The target is NADH dehydrogenase subunit E from Clostridia.

Target sequence: MKVQICIGSSCHLRGSETIVKTFNRLLKEEKLEAQVELCGSFCMGACSKGVSVKIGENIYHVKPEDAEDFFREVIRKEAAR

Starting nanobody, numbered sequentially along the chain: QVQLVESGGGLVQPGGSLRLSCAASGFSFDDENLTQMGWFRQAPGQGLEAVAAIDVEDGDTYYADSVKGRFTISRDNSKNTLYLQMNSLRAEDTAVYYCAAIFSYRDEENIINIYWGQGTLVTVSS

Predicted structure:
């Protein structure tokens, strides 16, 4: 599955680098690298509520401090069969 | 060595059309690490706004709500050039328009890099 993390000047200030690093670490720890592909995307809206993370048709706003919980509650569940 | 050079900006009346070009050099549009290309704009005194993007692998396109139905992003791989067709232009479309490219290196610890052009000015005024 593709997880698109918004990257841009505004979203960089919202901690997109931290979110990318956190997701990469957890993908390795949970051994999900084959099921989950991380991609950068341009931010297509305001990122004031967090970094935009797109999975399929769904768009989420994720704060850096919530990245681990978001991974467990959304990404891991979507990667499970 | 990655370079993006925009052109095609200028002065146009409301309701008019322009086509922006972004000539790319130092990489090819079939580069396996190139994941997305897009257009951004910055109006005077405003922040940077995403306008349109194209996913390189599947060709999916994305648009800001303010430009949907009026702007079209496209590319010509043989010319290594990205385009933005702008129709039904409005005064609020006045901005400096930037081309950008995202590279995602999946096998190199998922490194994500963005390259920016220098911008081309579009002025919509009667």
């Amino acid at each position: 599955m593709k997880v698109q993390i918004c990257i841009g000047s505004s979203c960089h200030l919202r901690g997109s680098e931290t979110i990318v690093k956190t997701f990469n670490r957890l993908l390795k720890e949970e051994k999900l690298e084959a099921q989950v592909e991380l991609c950068g995307s341009f931010c297509m809206g305001a990122c004031s509520k967090g970094v935009s993370v797109k999975i399929g048709e769904n768009i989420y706003h994720v704060k850096p401090e919530d990245a681990e919980d978001f991974f467990r509650e959304v990404i891991r569940k979507e990667a499970a069969r | 060595q990655v370079q993006l050079v925009e052109s095609g900006g200028g002065l146009v009346q409301p309701g008019g059309s322009l086509r922006l070009s972004c000539a790319a050099s130092g990489f090819s549009f079939d580069d396996e690490n190139l994941t997305q290309m897009g257009w951004f704009r910055q109006a005077p005194g405003q922040g940077l706004e995403a306008v349109a993007a194209i996913d390189v692998e599947d060709g999916d396109t994305y648009y800001a709500d303010s430009v949907k139905g009026r702007f079209t992003i496209s590319r010509d791989n043989s010319k290594n050039t990205l385009y933005l067709q702008m129709n039904s232009l409005r005064a609020e479309d006045t901005a400096v328009y930037y081309c950008a490219a995202i590279f995602s290196y999946r096998d190199e610890e998922n490194i994500i890099n963005i390259y920016w052009g220098q911008g081309t000015l579009v002025t919509v005024s009667s």

Both the structures and the binding changes described here come from computer predictions rather than measurements.

## Step 1: A101Y

In terms of predicted binding, A101Y leaves the nanobody on par with the starting design. The binder's Ala101, in the CDR3 loop, only grazes target Phe42, and the much larger tyrosine does no more. The mutation is not kept.

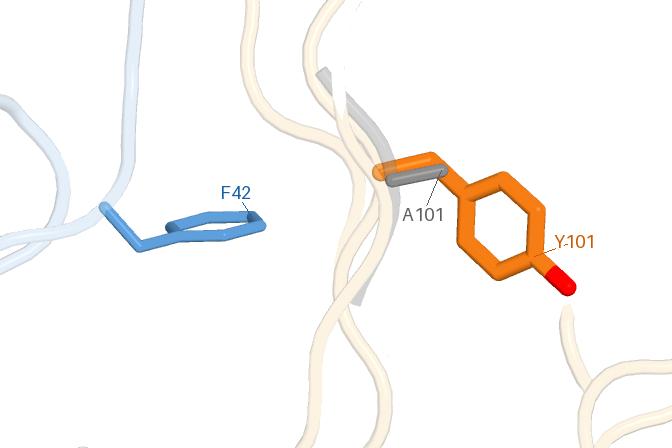
A101Y beside target Phe42, with the old side chain in gray, the new one in orange and the target in blue. Each close-up shows one of several predicted models, with close polar atoms joined by dashes; some don't hold up in repeat predictions, and the text doesn't count them.

## Step 2: Q36Y

With Q36Y, computed binding comes out weaker than for the starting design. Gln36, in CDR1, rests against target Ser41 and Phe42 and hydrogen bonds to the Phe42 backbone. The tyrosine variant cannot be placed on the target with confidence, so its contacts are unknown. A rigid ring may be unable to reproduce the fit of the slimmer amide. Gln36 stays.

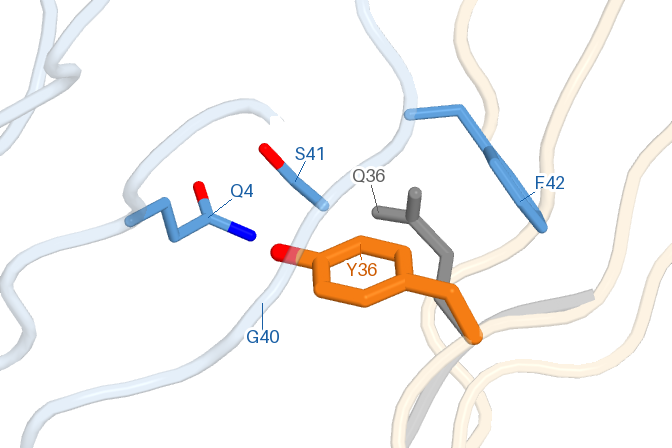
Q36Y, laid onto the earlier design's pose, with target Gln4, Gly40, Ser41 and Phe42.

## Step 3: I102R

I102R leaves the binder's modelled hold looser than that of the starting design. Ile102, in CDR3, lies across target Gly40, Ser41 and Phe42. No reliable arrangement emerges with arginine, plausibly because a long, charged side chain suits this snug, uncharged patch poorly. The mutation is dropped.

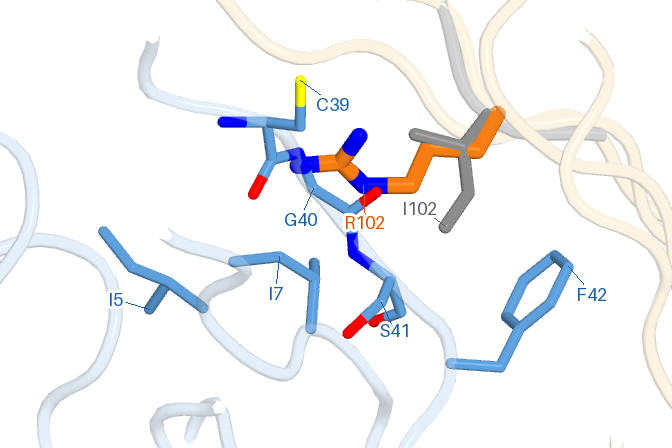
I102R, overlaid on the earlier pose, with target Ile5, Ile7 and Cys39 through Phe42.

## Step 4: G38S

Relative to the starting design, G38S is predicted to bind worse. Gly38, in CDR1, makes only glancing contact with target Phe42, and the serine variant's position on the target is uncertain. Glycine has no side chain, so its value may lie in the room it leaves for the target's ring. Gly38 is retained.

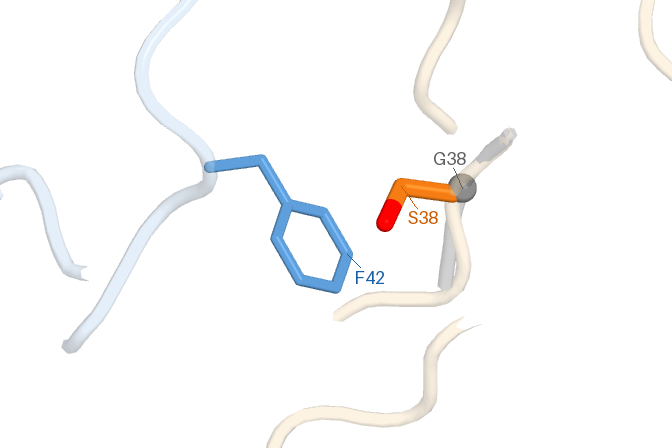
G38S, overlaid on the earlier pose, beside target Phe42.

## Step 5: I114W

As a binder, the I114W variant is expected to be on par with the starting design. Ile114, in CDR3, leans on target Ile7. Tryptophan keeps that contact and also reaches target Gly8 and Phe42, yet the wider footprint brings no clear benefit. Isoleucine stays.

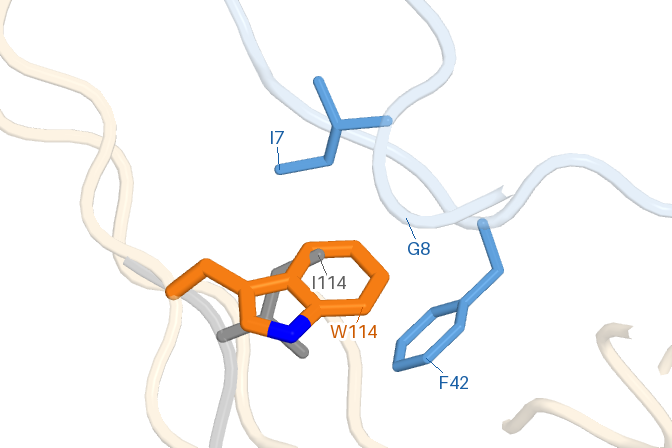
I114W with target Ile7, Gly8 and Phe42.

## Step 6: G38R

With G38R, predicted binding is weaker than for the starting design. Where the binder's glycine just brushes target Phe42, arginine yields no dependable complex. Both a small neutral side chain and a large charged one fare worse here, which supports the idea that this spot needs to stay empty. The mutation is discarded.

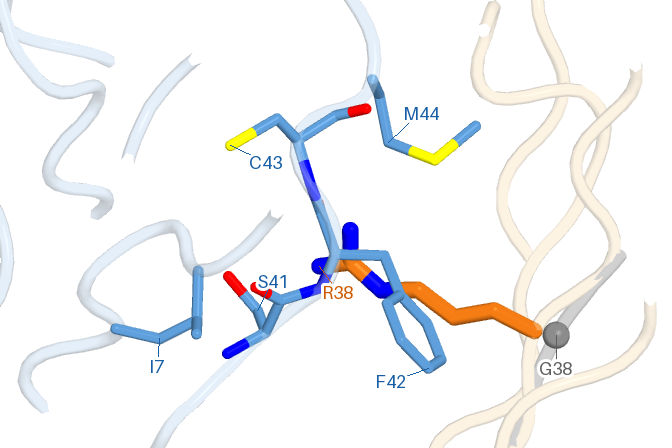
G38R, overlaid on the earlier pose, with target Ile7 and Ser41 through Met44.

## Step 7: A100D

A100D loosens the computed grip compared with the starting design. The methyl group of Ala100, in CDR3, sits against target Phe42. The aspartate variant has no trustworthy placement, perhaps because burying a negative charge against a greasy ring is costly. The starting sequence remains the best design so far.

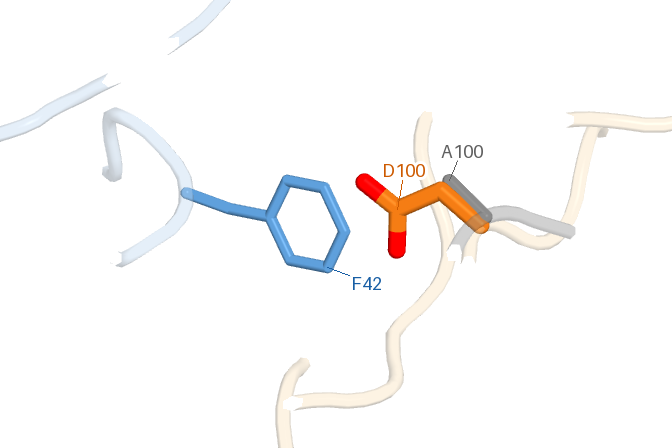
A100D, overlaid on the earlier pose, beside target Phe42.

## Step 8: N110Y

Relative to the best design so far, N110Y is predicted to bind far better. Asn110, in CDR3, touches and hydrogen bonds to target Asn24 alone. Tyr110 bonds to Asn24 through its own backbone, nestles against target Leu27, Glu37 and Leu38, and hydrogen bonds to the target backbone at Glu33 and Val36. Tyrosine seems well suited because it pairs a broad ring for packing with a polar tip.

Its neighbors adjust. The binder's Arg106 loses its contact and salt bridge with target Glu37, while its Glu109 trades a backbone hydrogen bond to target Asn24 for packing against it. N110Y is carried forward.

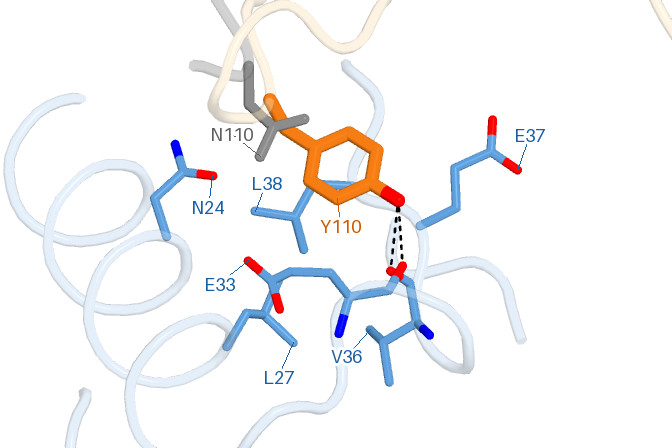
N110Y with target Asn24, Leu27, Glu33, Val36, Glu37 and Leu38.

## Step 9: I102V

In terms of modelled binding, I102V makes the nanobody far inferior to the best design so far. The binder's Ile102 now touches target Ile7 as well as Gly40, Ser41 and Phe42. Valine, one carbon shorter, no longer reaches Ser41 and probably leaves a gap. It is not adopted.

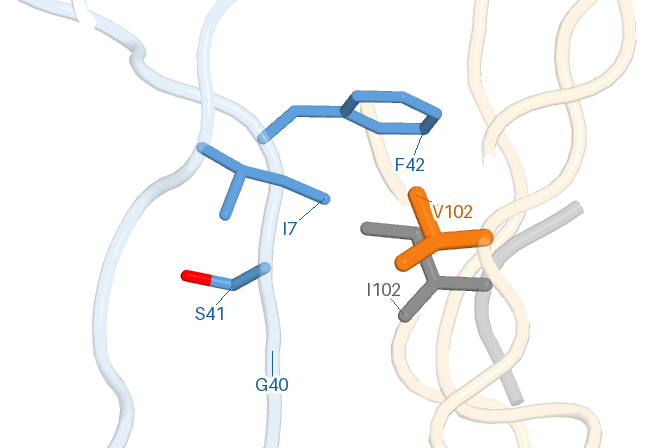
I102V with target Ile7, Gly40, Ser41 and Phe42.

## Step 10: E109Q

With E109Q, computed binding comes out much weaker than for the best design so far. Glu109, in CDR3, rests on target Asn24 and forms a salt bridge with target Lys28. Glutamine is similar in shape but makes no lasting contact, suggesting that the charge helps position the loop.

Elsewhere, the binder's Ser104 and Ile112 lose touch with target Cys39. Target Glu37 now contacts the binder's Arg106 instead of Tyr110 and lies near the binder's like-charged Glu57. Glu109 stays.

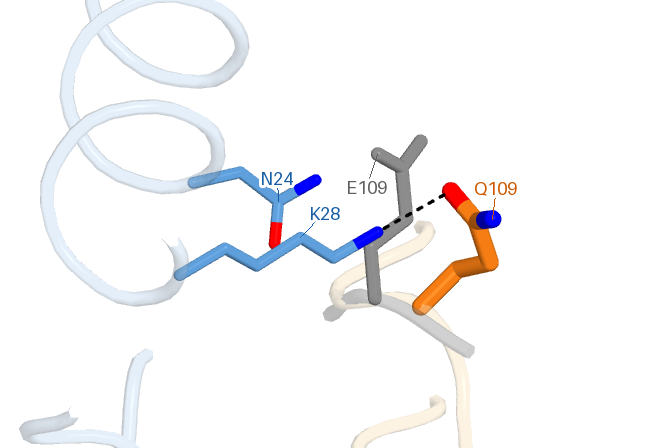
E109Q with target Asn24 and Lys28.

## Step 11: M37V

M37V tightens the predicted hold compared with the best design so far. Methionine and valine at this CDR1 position both merely skim target Phe42, so the contacts do not explain the gain. M37V is carried forward alongside N110Y.

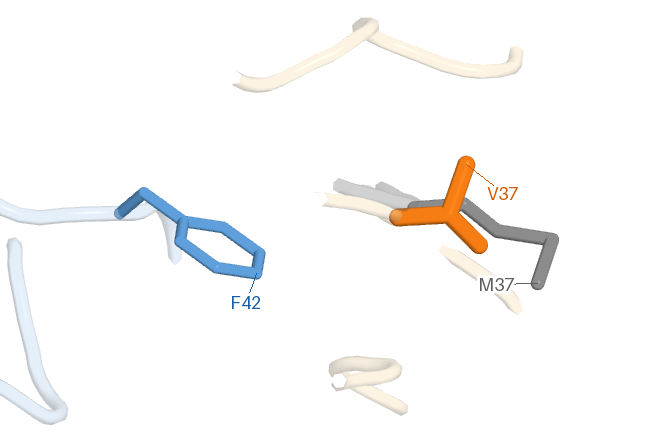
M37V beside target Phe42.

## Step 12: I102V with Val37 in place

Relative to the updated best design, I102V is expected to bind far worse. Valine again keeps target Ile7, Gly40 and Phe42 but gives up Ser41. The same result in two backgrounds strengthens the inference that isoleucine's extra reach matters, and Ile102 stays.

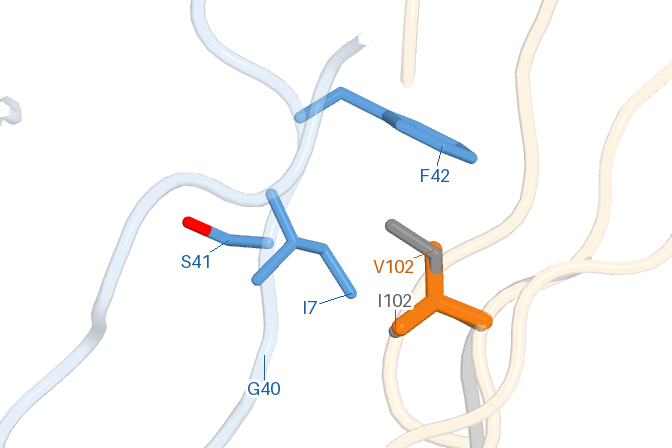
I102V among target Ile7, Gly40, Ser41 and Phe42.

## Step 13: E108G

For predicted binding, E108G puts the nanobody level with the best design so far. Glu108, in CDR3, has only marginal contact with target Lys28 and Glu33, as does glycine. Unlike the glutamate next door, this one appears dispensable. The mutation is not kept.

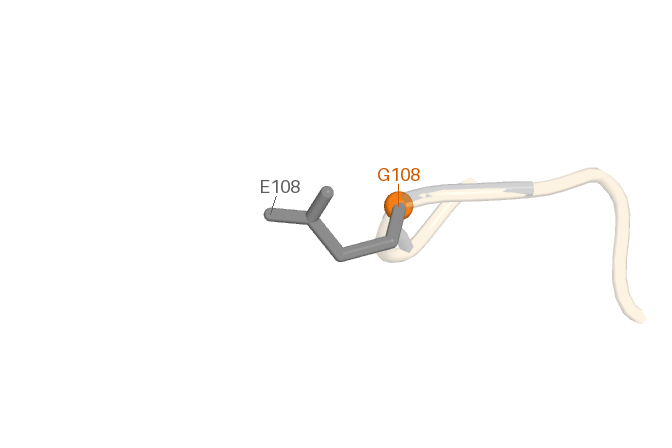
E108G, with no target residue close enough to be drawn.

## Step 14: Y110N

With Y110N, modelled binding comes out far weaker than for the best design so far. Restoring asparagine removes tyrosine's hydrogen bonds and its packing against target Leu27, Val36, Glu37 and Leu38. Asn110 finds no stable partner, and the binder's Arg106 stops resting on target Glu33. The reversal points to Tyr110 as an anchor, and it stays.

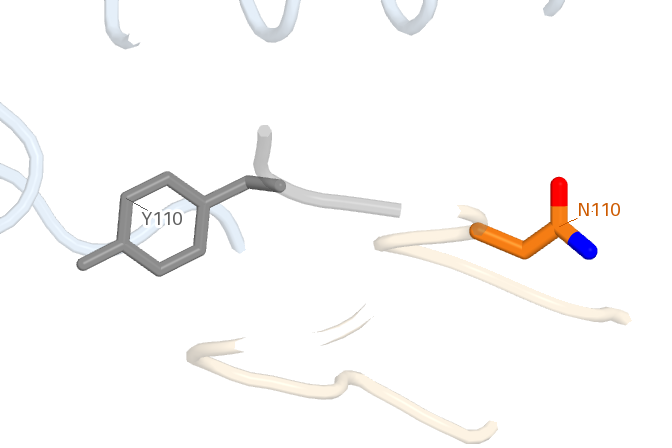
Y110N, with the old binder laid onto the new pose and no target residue near enough to be drawn.

## Step 15: R106L

R106L leaves the computed hold much looser than in the best design so far. Arg106, in CDR3, now lies against target Glu33, forming a salt bridge with its side chain and a hydrogen bond to its backbone. Leucine's side chain can form neither bond and has no consistent contact.

The loop seems to shift as well. The binder's Tyr110 picks up target Val20 but loses its bond to target Asn24, Glu109 also lets go of Asn24, and Ser104 leaves target Cys39. Arg106 is retained.

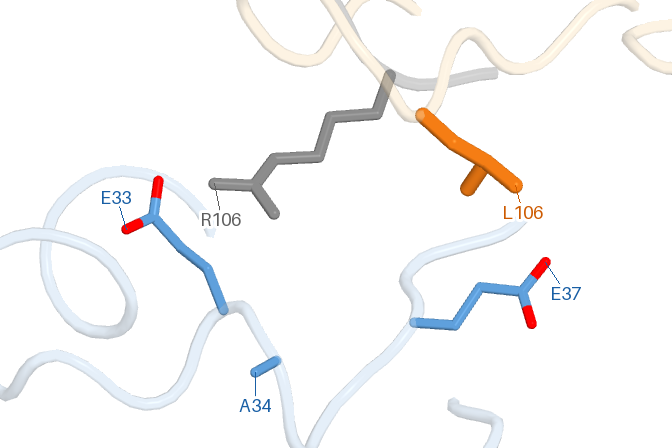
R106L with target Glu33, Ala34 and Glu37.

## Step 16: I112M

Relative to the best design so far, I112M is predicted to bind worse. Ile112, in CDR3, fits against target Ile7, Val20, Cys39 and Gly40. Methionine keeps these and adds target Leu38, but the binder's Tyr110 loses its packing against target Val36, and its Ile114 parts from target Ile7. The longer side chain may be nudging its neighbors aside. Ile112 stays.

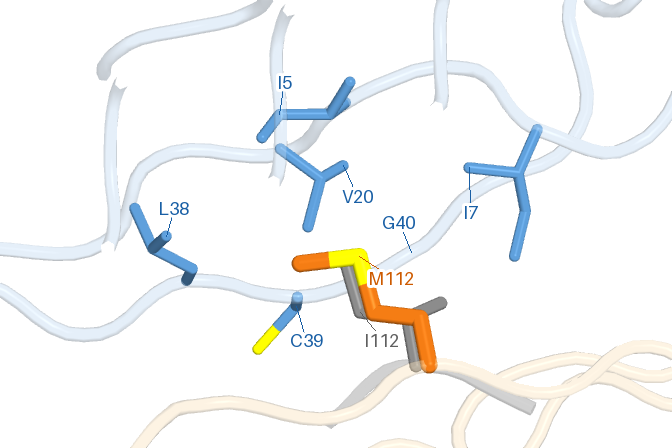
I112M with target Ile5, Ile7, Val20, Leu38, Cys39 and Gly40.

## Step 17: T35N

In terms of predicted binding, T35N makes the nanobody superior to the best design so far. Thr35, in CDR1, scarcely reaches target Cys39 and Gly40, whereas asparagine hydrogen bonds to the Gly40 backbone. The binder's Ser104 gives up its own bond to that backbone, so the amide may be the better placed partner. T35N is kept.

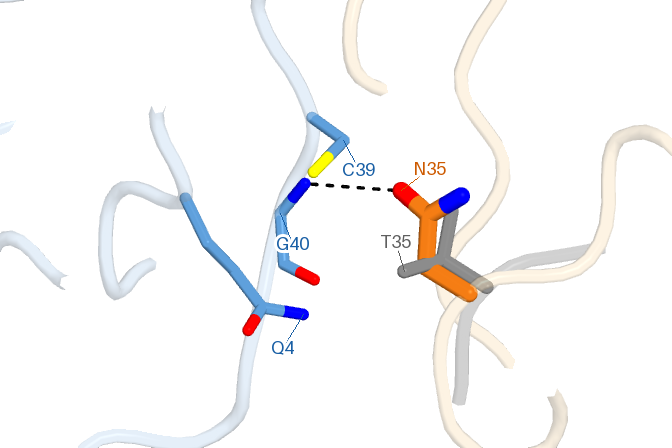
T35N with target Gln4, Cys39 and Gly40.

## What this target wants

The best design overall combines T35N, M37V and N110Y. Its interface is modelled with confidence, and it is predicted to bind far better than the start.

Final sequence: QVQLVESGGGLVQPGGSLRLSCAASGFSFDDENLNQVGWFRQAPGQGLEAVAAIDVEDGDTYYADSVKGRFTISRDNSKNTLYLQMNSLRAEDTAVYYCAAIFSYRDEEYIINIYWGQGTLVTVSS

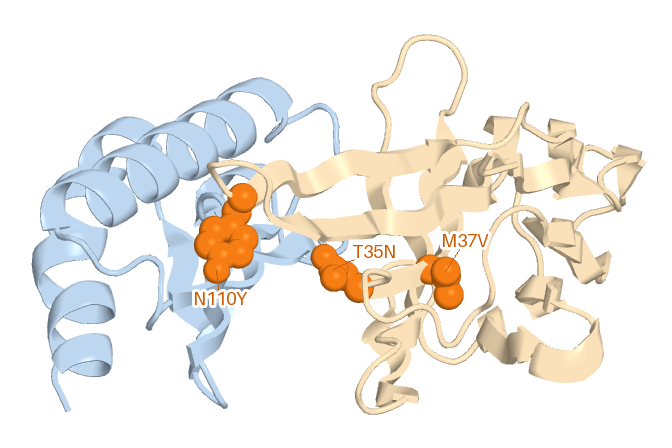
The final complex, with the target in pale blue, the binder in pale orange and the side chains that differ from the start as orange spheres.

Around target Phe42, the predictions favor a close-fitting, uncharged pocket, lined by the binder's Gln36, Phe40, Ala50, Ala53, Ala100 and Ile102. They prefer glutamine to tyrosine at binder position 36, no side chain at 38, alanine to aspartate at 100, and isoleucine to valine or arginine at 102. Nearby, they reward an asparagine at 35 that reaches the target backbone and, for unclear reasons, valine at 37.

Along the target's stretch from Asn24 to Leu38, they favor the ring and hydroxyl of tyrosine at binder position 110, supported by a positive Arg106 and a negative Glu109. Both charges look worth keeping, although neither forms a salt bridge in the final model. At binder position 112, branched isoleucine is preferred to the longer methionine.

The changes to avoid, by these predictions, are those that crowd, charge or hollow out the pocket for target Phe42, or remove the charges at binder positions 106 and 109. Simply touching more of the target, as Trp114 and Met112 do, brings no predicted gain.